Sequence changes in a minibinder against D,D-heptose 1,7-bisphosphate phosphatase

The surface covered by the binder on D,D-heptose 1,7-bisphosphate phosphatase from Bacteroidota was formed by loops and helices, and it combined a hydrophobic patch with several arginine and lysine side chains. The binder was a helical protein of 93 residues. All structures and binding effects described here were predicted by computation, not measured in a laboratory.

Target sequence: MNSNKRFALFLDRDGVINRRVVGGYVVRPSEFEFLPGVLEAFSIFSKLFYPIIIVTNQQGISKGKMTEEQLTEIHSYMKEEILKAGGEIHAIYHCPHLRSSGSTCRKPRPGMALRARRDFPELNFKHSVMVGDMISDMVFGHNLKMITVLIGNEEFARKYPKLIDYRFNSLIEFSNFLSATIMNHQSEI

Starting binder sequence: MSKVEEVIMLAEEYKEEGLEEVGYLALFLLKLYEKDLSDEEIAEEIKKEYKKRGGKFSLGIVQSLLIEIADILDDGELAERIFRIYEKVVKSQ

Predicted structure:
């Protein structure tokens, strides 16, 4: 275990890692477009966080818009490209269920984080970061006592400072902030 | 449960999390999904709501809610249309 990796990183996928398809779904690897700077950001995150975990709501599966096999192909592509860039993802959790199903895995409910804790027994939510672009991501992280990072609008973050701890325009901006902060603390953290 | 009822439940869940204005905004945005609203009618509804509430919902909050509503109602095209009109209205204020 790396003694310098005190924090876990949880990230949403759509709108954080890849370009979101509004009213639709990414259903094949050719439709998966990394947002600018994401691959570089993951190379930095891999030096700072363990584990790095994706939590993604994917009700397109229950809607019949894609299959579990298609989602696996997309996530294999995503992981391979991140690995080539020097980054790593340690686990990916998705919730395939409709919102109306009442499933505990669909964010903001905590089910995917609870599965991650079972799979990573040393995981401490209070020493974890949740990065997302949606209100449901901020509620998910906040309710689990994680540090919450919004990729998105500054006005939302200012209105709900108890819900949102940090806000950036992009994932690479967040990673650059982390790099600068650690250098200023002389790597004691 | 109907898809409209799912949006209402979304709004209630946000209110239960202490985000009452987010919940009310979800119900307002649902109203804009009525059939046959022109761009002008949508803009007028947004102007009325903006004035009624003293000016401001964050563009980010509106975008987040429209993404969720579009997913529930299977209508991303209308969500993008509403967001564009909302952005124009807010910018003109």
């Amino acid at each position: 275990m790396n003694s310098n990796k005190r924090f876990a990183l949880f990230l949403d996928r759509d709108g954080v890692i890849n370009r979101r398809v509004v009213g639709g779904y990414v259903v094949r690897p050719s439709e998966f477009e990394f947002l600018p700077g994401v691959l570089e950001a993951f190379s930095i995150f891999s030096k700072l966080f363990y584990p790095i975990i994706i939590v993604t709501n994917q009700q397109g599966i229950s809607k019949g818009k894609m299959t579990e096999e298609q989602l696996t192909e997309i996530h294999s592509y995503m992981k391979e490209e991140i690995l080539k860039a020097g980054g790593e993802i340690h686990a990916i959790y998705h919730c395939p269920h409709l919102r109306s199903s009442g499933s505990t895995c669909r964010k903001p409910r905590p089910g995917m984080a609870l599965r991650a804790r079972r799979d990573f027994p040393e995981l401490n939510f209070k020493h974890s970061v949740m990065v997302g672009d949606m209100i449901s991501d901020m509620v998910f992280g906040h309710n689990l006592k994680m540090i919450t990072v919004l990729i998105g609008n500054e006005e939302f973050a200012r209105k709900y400072p108890k819900l949102i701890d940090y806000r950036f325009n992009s994932l690479i901006e967040f990673s650059n902030f982390l790099s600068a902060t650690i250098m200023n603390h002389q790597s004691e953290i | 449960m109907s898809k409209v009822e799912e949006v209402i439940m979304l709004a209630e869940e946000y209110k239960e999390e202490g985000l009452e204005e987010v919940g009310y905004l979800a119900l307002f945005l649902l109203k804009l999904y009525e059939k046959d609203l022109s761009d002008e009618e949508i803009a007028e509804e947004i102007k009325k709501e903006y004035k009624k509430r003293g000016g401001k919902f964050s563009l980010g909050i509106v975008q987040s809610l429209l993404i969720e509503i579009a997913d529930i109602l299977d209508d991303g095209e209308l969500a993008e249309r509403i967001f564009r009109i909302y952005e124009k209205v807010v910018k003109s204020q």

In the starting model, binder helix 4 lay against target Met134, Ile135 and Phe156, helix 1 ran past target Arg99, and the loop after helix 1 met target Tyr160 and Leu163. Each candidate was made from, and compared with, the best design so far, termed the parent sequence.

When Leu10→Ala was applied to binder helix 1, predicted binding weakened greatly. Leu10 had rested against target Arg99, and with alanine the binder could not be placed reliably on the target. The shorter side chain may have left the aliphatic part of the arginine poorly covered in this sequence. The change was not kept.

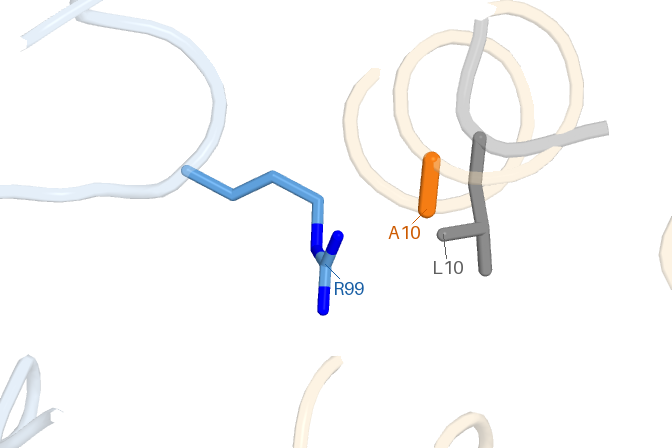
Binder change Leu10→Ala is shown beside target Arg99, with the old side chain in gray, the new one in orange and the target in blue. Throughout, dashed lines are the polar contacts of just the one model drawn; the description keeps to bonds found in a majority of the models.

Leu10→Ala/Glu17→Ser/Ser58→Glu/Ser64→Met in the binder was expected to raise affinity, and this candidate became the parent sequence. In helix 4, Met64 gave up the serine's hydrogen bond to the backbone of target Ile135, but it still touched Met134 and Ile135 and now reached Phe156. In helix 1, Ala10 contacted target Arg99, while Ser17 stayed against target Val139 without the former hydrogen bond to Asn143. Loop residue Glu58 lost a hydrogen bond to the backbone of target Phe156 and sat near the like charge of Glu155.

Fuller coverage of the hydrophobic patch by methionine was a plausible source of the gain, although no single change could be credited. Binder Glu6 and Met9 also formed new contacts with target Arg99, which may explain why Ala10 was tolerated here despite failing alone.

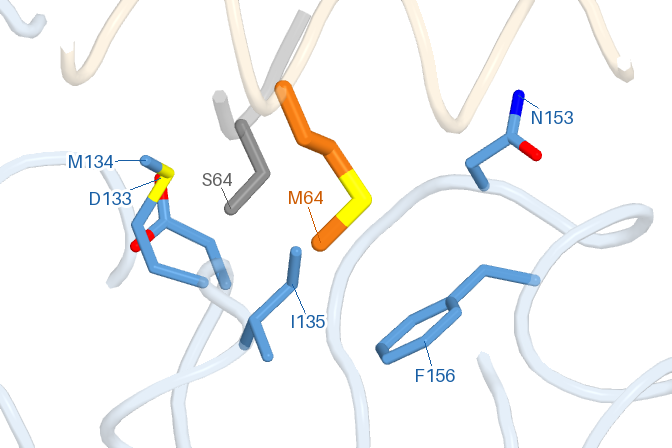
Binder change Ser64→Met is shown with target Asp133, Met134, Ile135, Asn153 and Phe156.

Introducing Met64→Asp into helix 4 was predicted to lower binding sharply. The methionine had lain against target Met134, Ile135 and Phe156, whereas the aspartate candidate gave no dependable model of the complex. The likely cause was the cost of stripping water from a short, charged side chain among nonpolar neighbors. Met64 was retained.

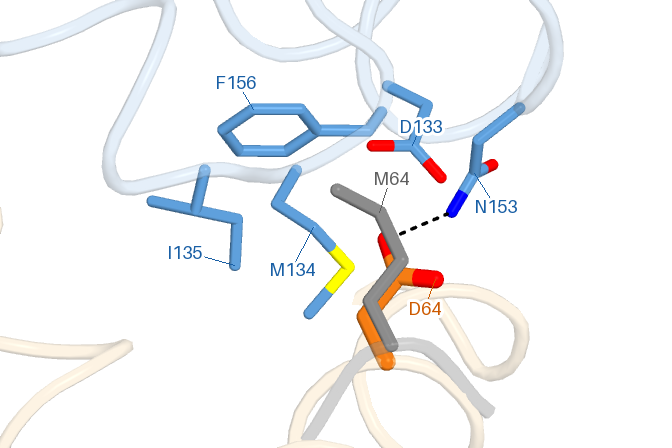
Binder change Met64→Asp is shown with target Asp133, Met134, Ile135, Asn153 and Phe156.

In comparison to the parent sequence, the binder carrying Gly60→Lys showed a large loss of predicted affinity. Gly60, near the start of helix 4, had formed a hydrogen bond from its backbone to target Glu155. Lysine lost that bond and leaned on target Asn153, suggesting that a long side chain kept the helix end from approaching closely. The candidate was discarded.

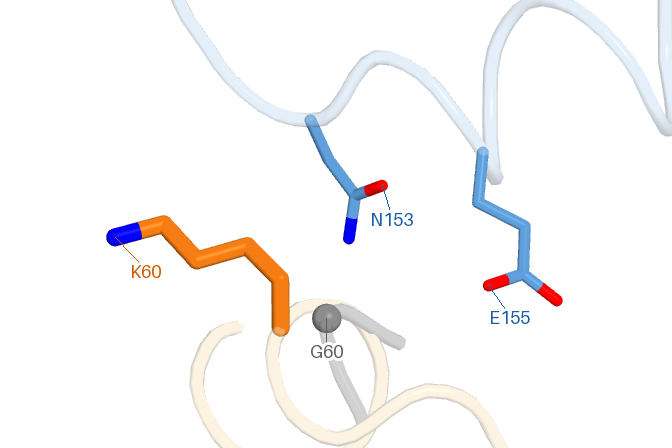
Binder change Gly60→Lys is shown with target Asn153 and Glu155.

When Gly60→Asn was applied, modelled binding weakened. Asparagine touched target Asn153 and hydrogen-bonded to it, but the backbone bond to Glu155 was again absent. New contacts from binder Glu13 to target Arg109 and from binder Glu58 to target Lys159 did not compensate. The penalty was smaller than for lysine, yet both results pointed to a preference for glycine, which stayed.

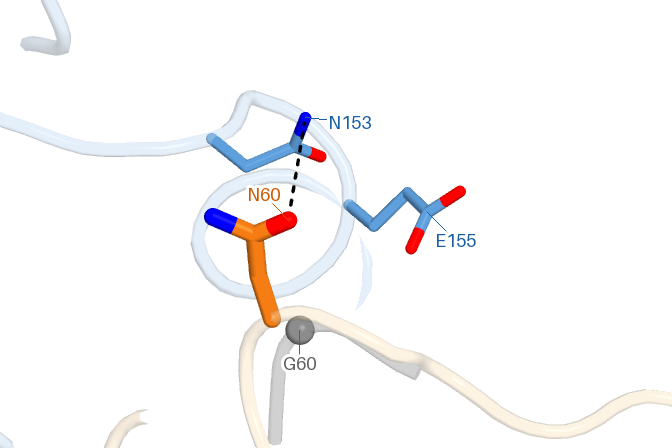
Binder change Gly60→Asn is shown with target Asn153 and Glu155.

Leu19→Ala, in the binder loop after helix 1, was expected to lower affinity substantially. Leucine had spanned target Tyr160 and Leu163, while alanine reached only Tyr160. Elsewhere, binder Glu68 traded its salt bridge with target Arg99 for contacts with Met134 and Ile135, and binder Val22 met target Phe156. The larger side chain appeared to anchor this edge of the interface and was kept.

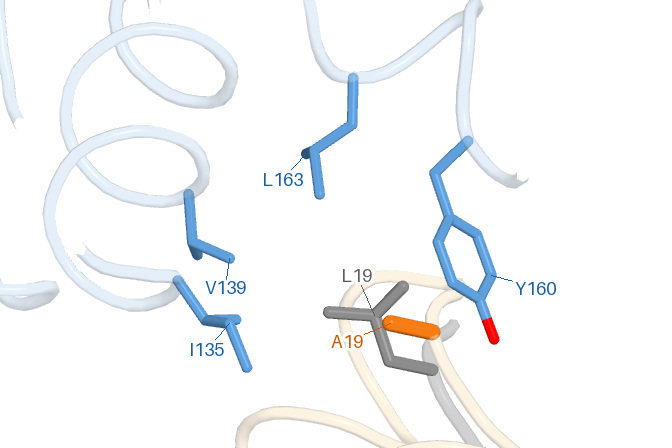
Binder change Leu19→Ala is shown with target Ile135, Val139, Tyr160 and Leu163.

Introducing Glu58→Ile into the loop before helix 4 was predicted to reduce binding greatly. Glu58 had lain against target Glu155, an apparently unfavorable pairing of like charges, yet isoleucine left the binder without a well-defined position on the target. The contacts did not explain this result, although a branched, nonpolar residue may have suited the loop poorly. Glu58 remained.

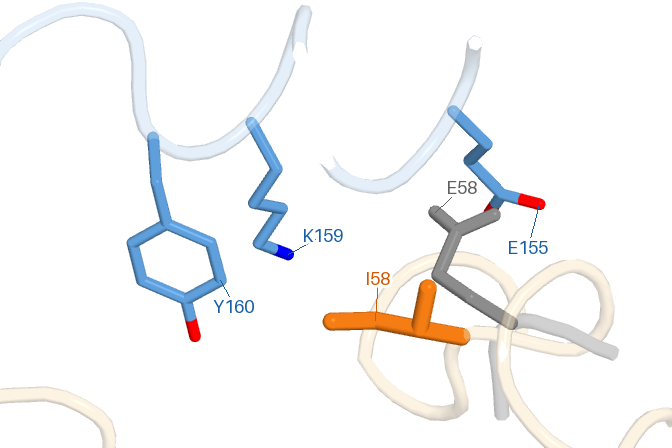
Binder change Glu58→Ile is shown with target Glu155, Lys159 and Tyr160.

Relative to the parent sequence, the binder carrying Ala43→Glu showed a gain in computed affinity. Neither residue at this helix 3 position made lasting contact with the target. A salt bridge appeared between binder Glu13 and target Arg109, but it had also appeared in the weaker Gly60→Asn candidate, so it did not guarantee a gain. The benefit was presumably indirect, and Glu43 was carried forward.

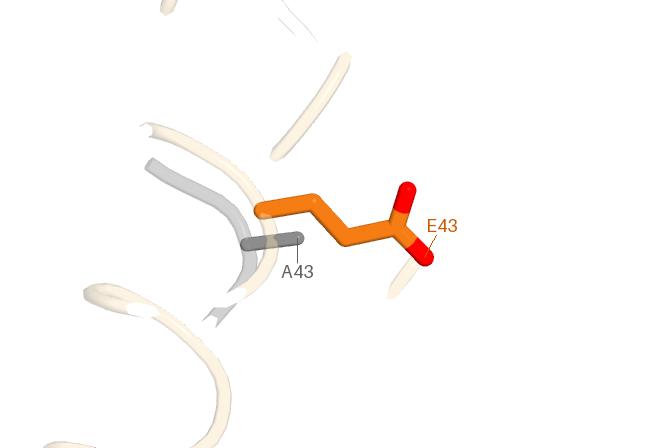
Binder change Ala43→Glu is shown, with no target residue near enough to be drawn.

When Leu73→Phe was applied at the end of helix 4, predicted binding strengthened. Leucine had only grazed target Lys63, and phenylalanine made no persistent contact with the target, so the contacts offered no explanation. This candidate became the parent sequence.

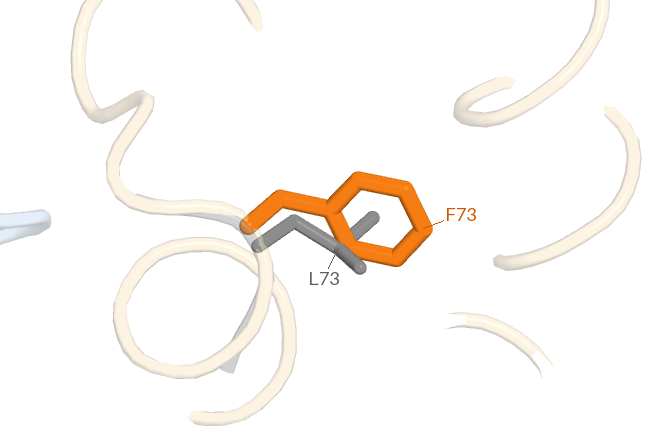
Binder change Leu73→Phe is shown, with no target residue within drawing range.

Glu13→Arg/Leu59→Phe/Leu65→Met/Glu68→Asn in the binder was expected to lower affinity severely, and it yielded no reliable complex. In the parent sequence, Glu13 had formed salt bridges with target Arg99 and Arg109, and Glu68 had also paired with Arg99. In helix 4, the Leu59 backbone had bonded to target Glu155, and Leu65 had touched target Ile135. Removing acidic partners and adding a positive charge beside the arginines was a likely cause, but the four changes were not separated. None was kept.

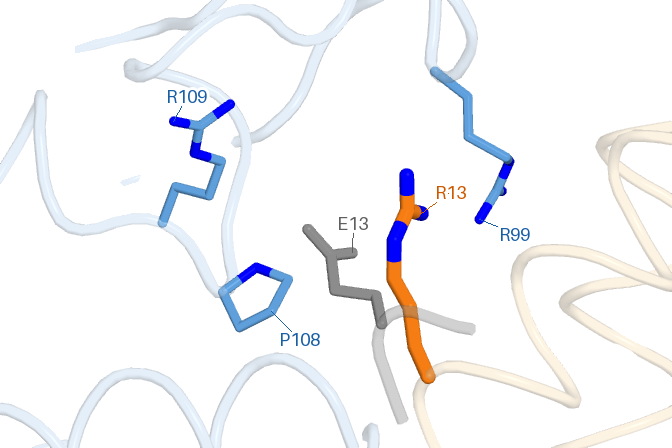
Binder change Glu13→Arg is shown with target Arg99, Pro108 and Arg109.

Introducing Gln63→Glu was predicted to leave binding essentially intact. Although this position lay in helix 4, neither side chain engaged the target steadily, which probably accounted for the added charge having little effect. The parent sequence was unchanged.

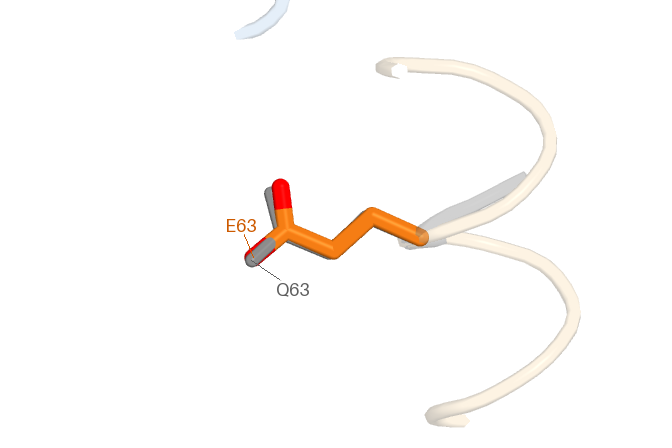
Binder change Gln63→Glu is shown, with no target residue close enough to appear.

Compared with the parent sequence, the binder carrying Gly76→Val showed a large loss of modelled affinity. Gly76, in helix 5, had made only glancing contact with target Val22 and Gly23. Valine pressed against target Val22, while binder Ile67 lost contact with target Arg20. The added bulk may have disturbed the fit against this target loop, and glycine was retained.

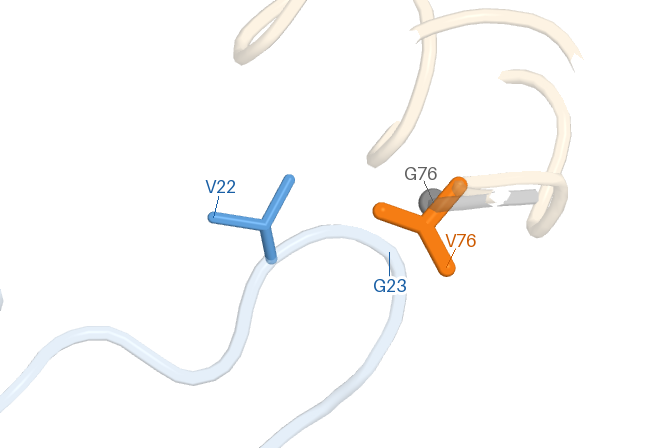
Binder change Gly76→Val is shown with target Val22 and Gly23.

When Phe83→Ala was applied to helix 5, predicted binding persisted at about the same level. Neither residue had a stable contact with the target, consistent with the aromatic ring contributing little to the interface. The change was not adopted.

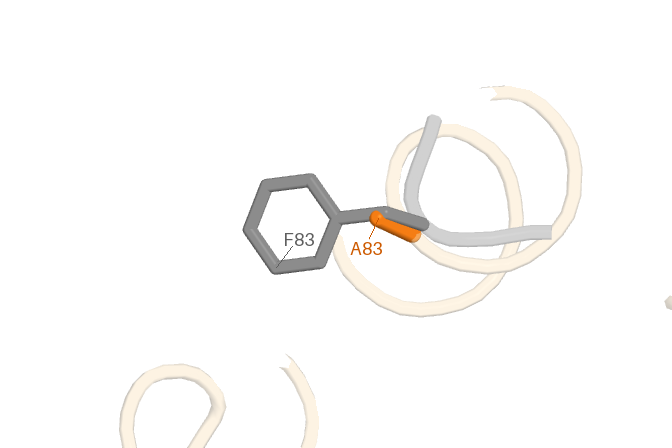
Binder change Phe83→Ala is shown, with no target residue near enough to be included.

Arg53→Lys/Ile67→Lys/Asp71→Leu/Asp75→His in the binder was expected to reduce affinity greatly, and no convincing bound arrangement emerged. In helix 4, Ile67 had nestled against target Arg20, Val22 and Met134. Binder Asp71 had formed a salt bridge with target Arg20 and hydrogen bonds involving backbone atoms with Gly23, Tyr25 and Lys63. By contrast, binder Arg53 in helix 3 had merely sat near the like charge of target Lys159, and loop residue Asp75 had brushed target Gly23. The helix 4 changes were therefore the likelier causes, though neither was tested alone. The candidate was discarded.

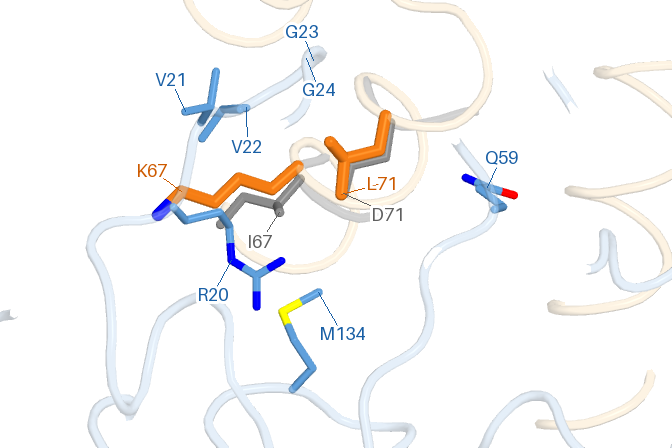
Binder changes Asp71→Leu and Ile67→Lys are overlaid on the parent sequence's pose, with target Arg20, Val21, Val22, Gly23, Gly24, Gln59 and Met134.

Introducing Glu58→Asn/Glu68→Ala/Asp71→Tyr/Asp75→Gly was predicted to lower binding steeply, and the binder's placement became uncertain. In this parent sequence, Glu58, Glu68 and Asp71 had formed salt bridges with target Lys159, Arg99 and Arg20, respectively, while Asp75 had scarcely reached target Gly23. Loss of charge pairing, perhaps with crowding by the tyrosine, was a reasonable explanation, but the individual effects were unresolved. These changes were not kept.

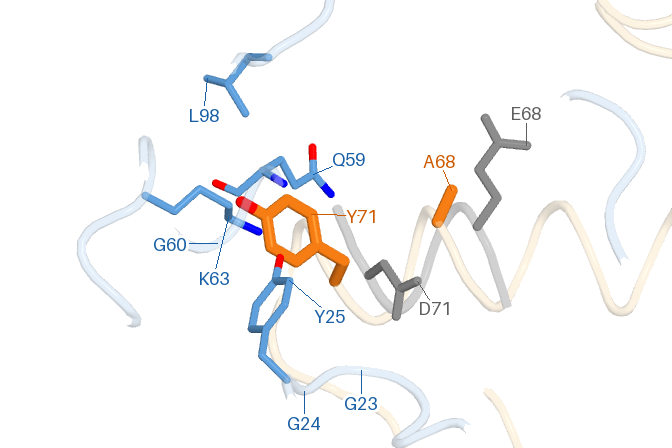
Binder changes Asp71→Tyr and Glu68→Ala are overlaid on the parent sequence's pose, with target residues including Gly23, Tyr25, Gln59, Lys63 and Leu98.

The best design overall carried Leu10→Ala/Glu17→Ser/Ala43→Glu/Ser58→Glu/Ser64→Met/Leu73→Phe. It was predicted to bind far better than the starting binder, and its interface was modelled with confidence.

Final binder sequence: MSKVEEVIMAAEEYKESGLEEVGYLALFLLKLYEKDLSDEEIEEEIKKEYKKRGGKFELGIVQMLLIEIADIFDDGELAERIFRIYEKVVKSQ

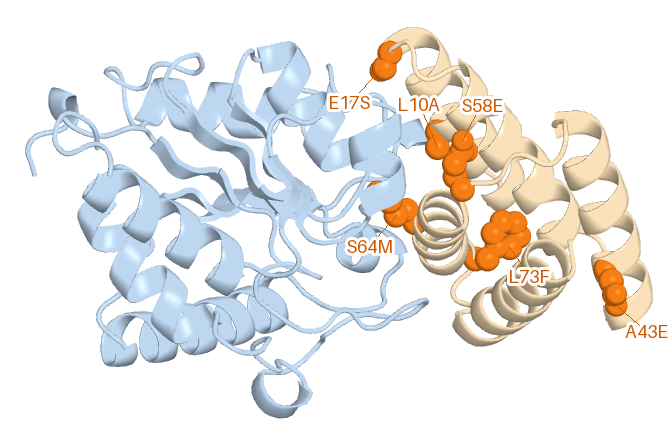
The whole final complex is shown with the target in pale blue, the binder in pale orange and the side chains that differ from the start as orange spheres.

Taken together, the predictions favored a binder with a hydrophobic center and acidic flanks. Nonpolar Ile61, Met64, Leu65 and Ile67 in binder helix 4 covered target Met134, Ile135 and Phe156, and binder Leu19 was long enough to reach both target Tyr160 and Leu163. Around them, binder Glu13 and Glu68 paired with target Arg99, Glu21 and Glu58 with target Lys159, Asp71 with target Arg20, and Asp74 with target Lys63 and Lys65. Among these acidic residues only Glu58 was changed alone, so support for the others came from combined changes or modelled contacts. Binder Glu43 and Phe73 were favored without steady target contact, while the changes tried at positions 63 and 83 made little difference.

The predictions also favored glycine at binder positions 60 and 76, where the chain passed close to the target. They disfavored aspartate at 64, isoleucine at 58, shortening Leu19, shortening Leu10 on its own, and combinations that removed the acidic side chains facing the target's arginines and lysines.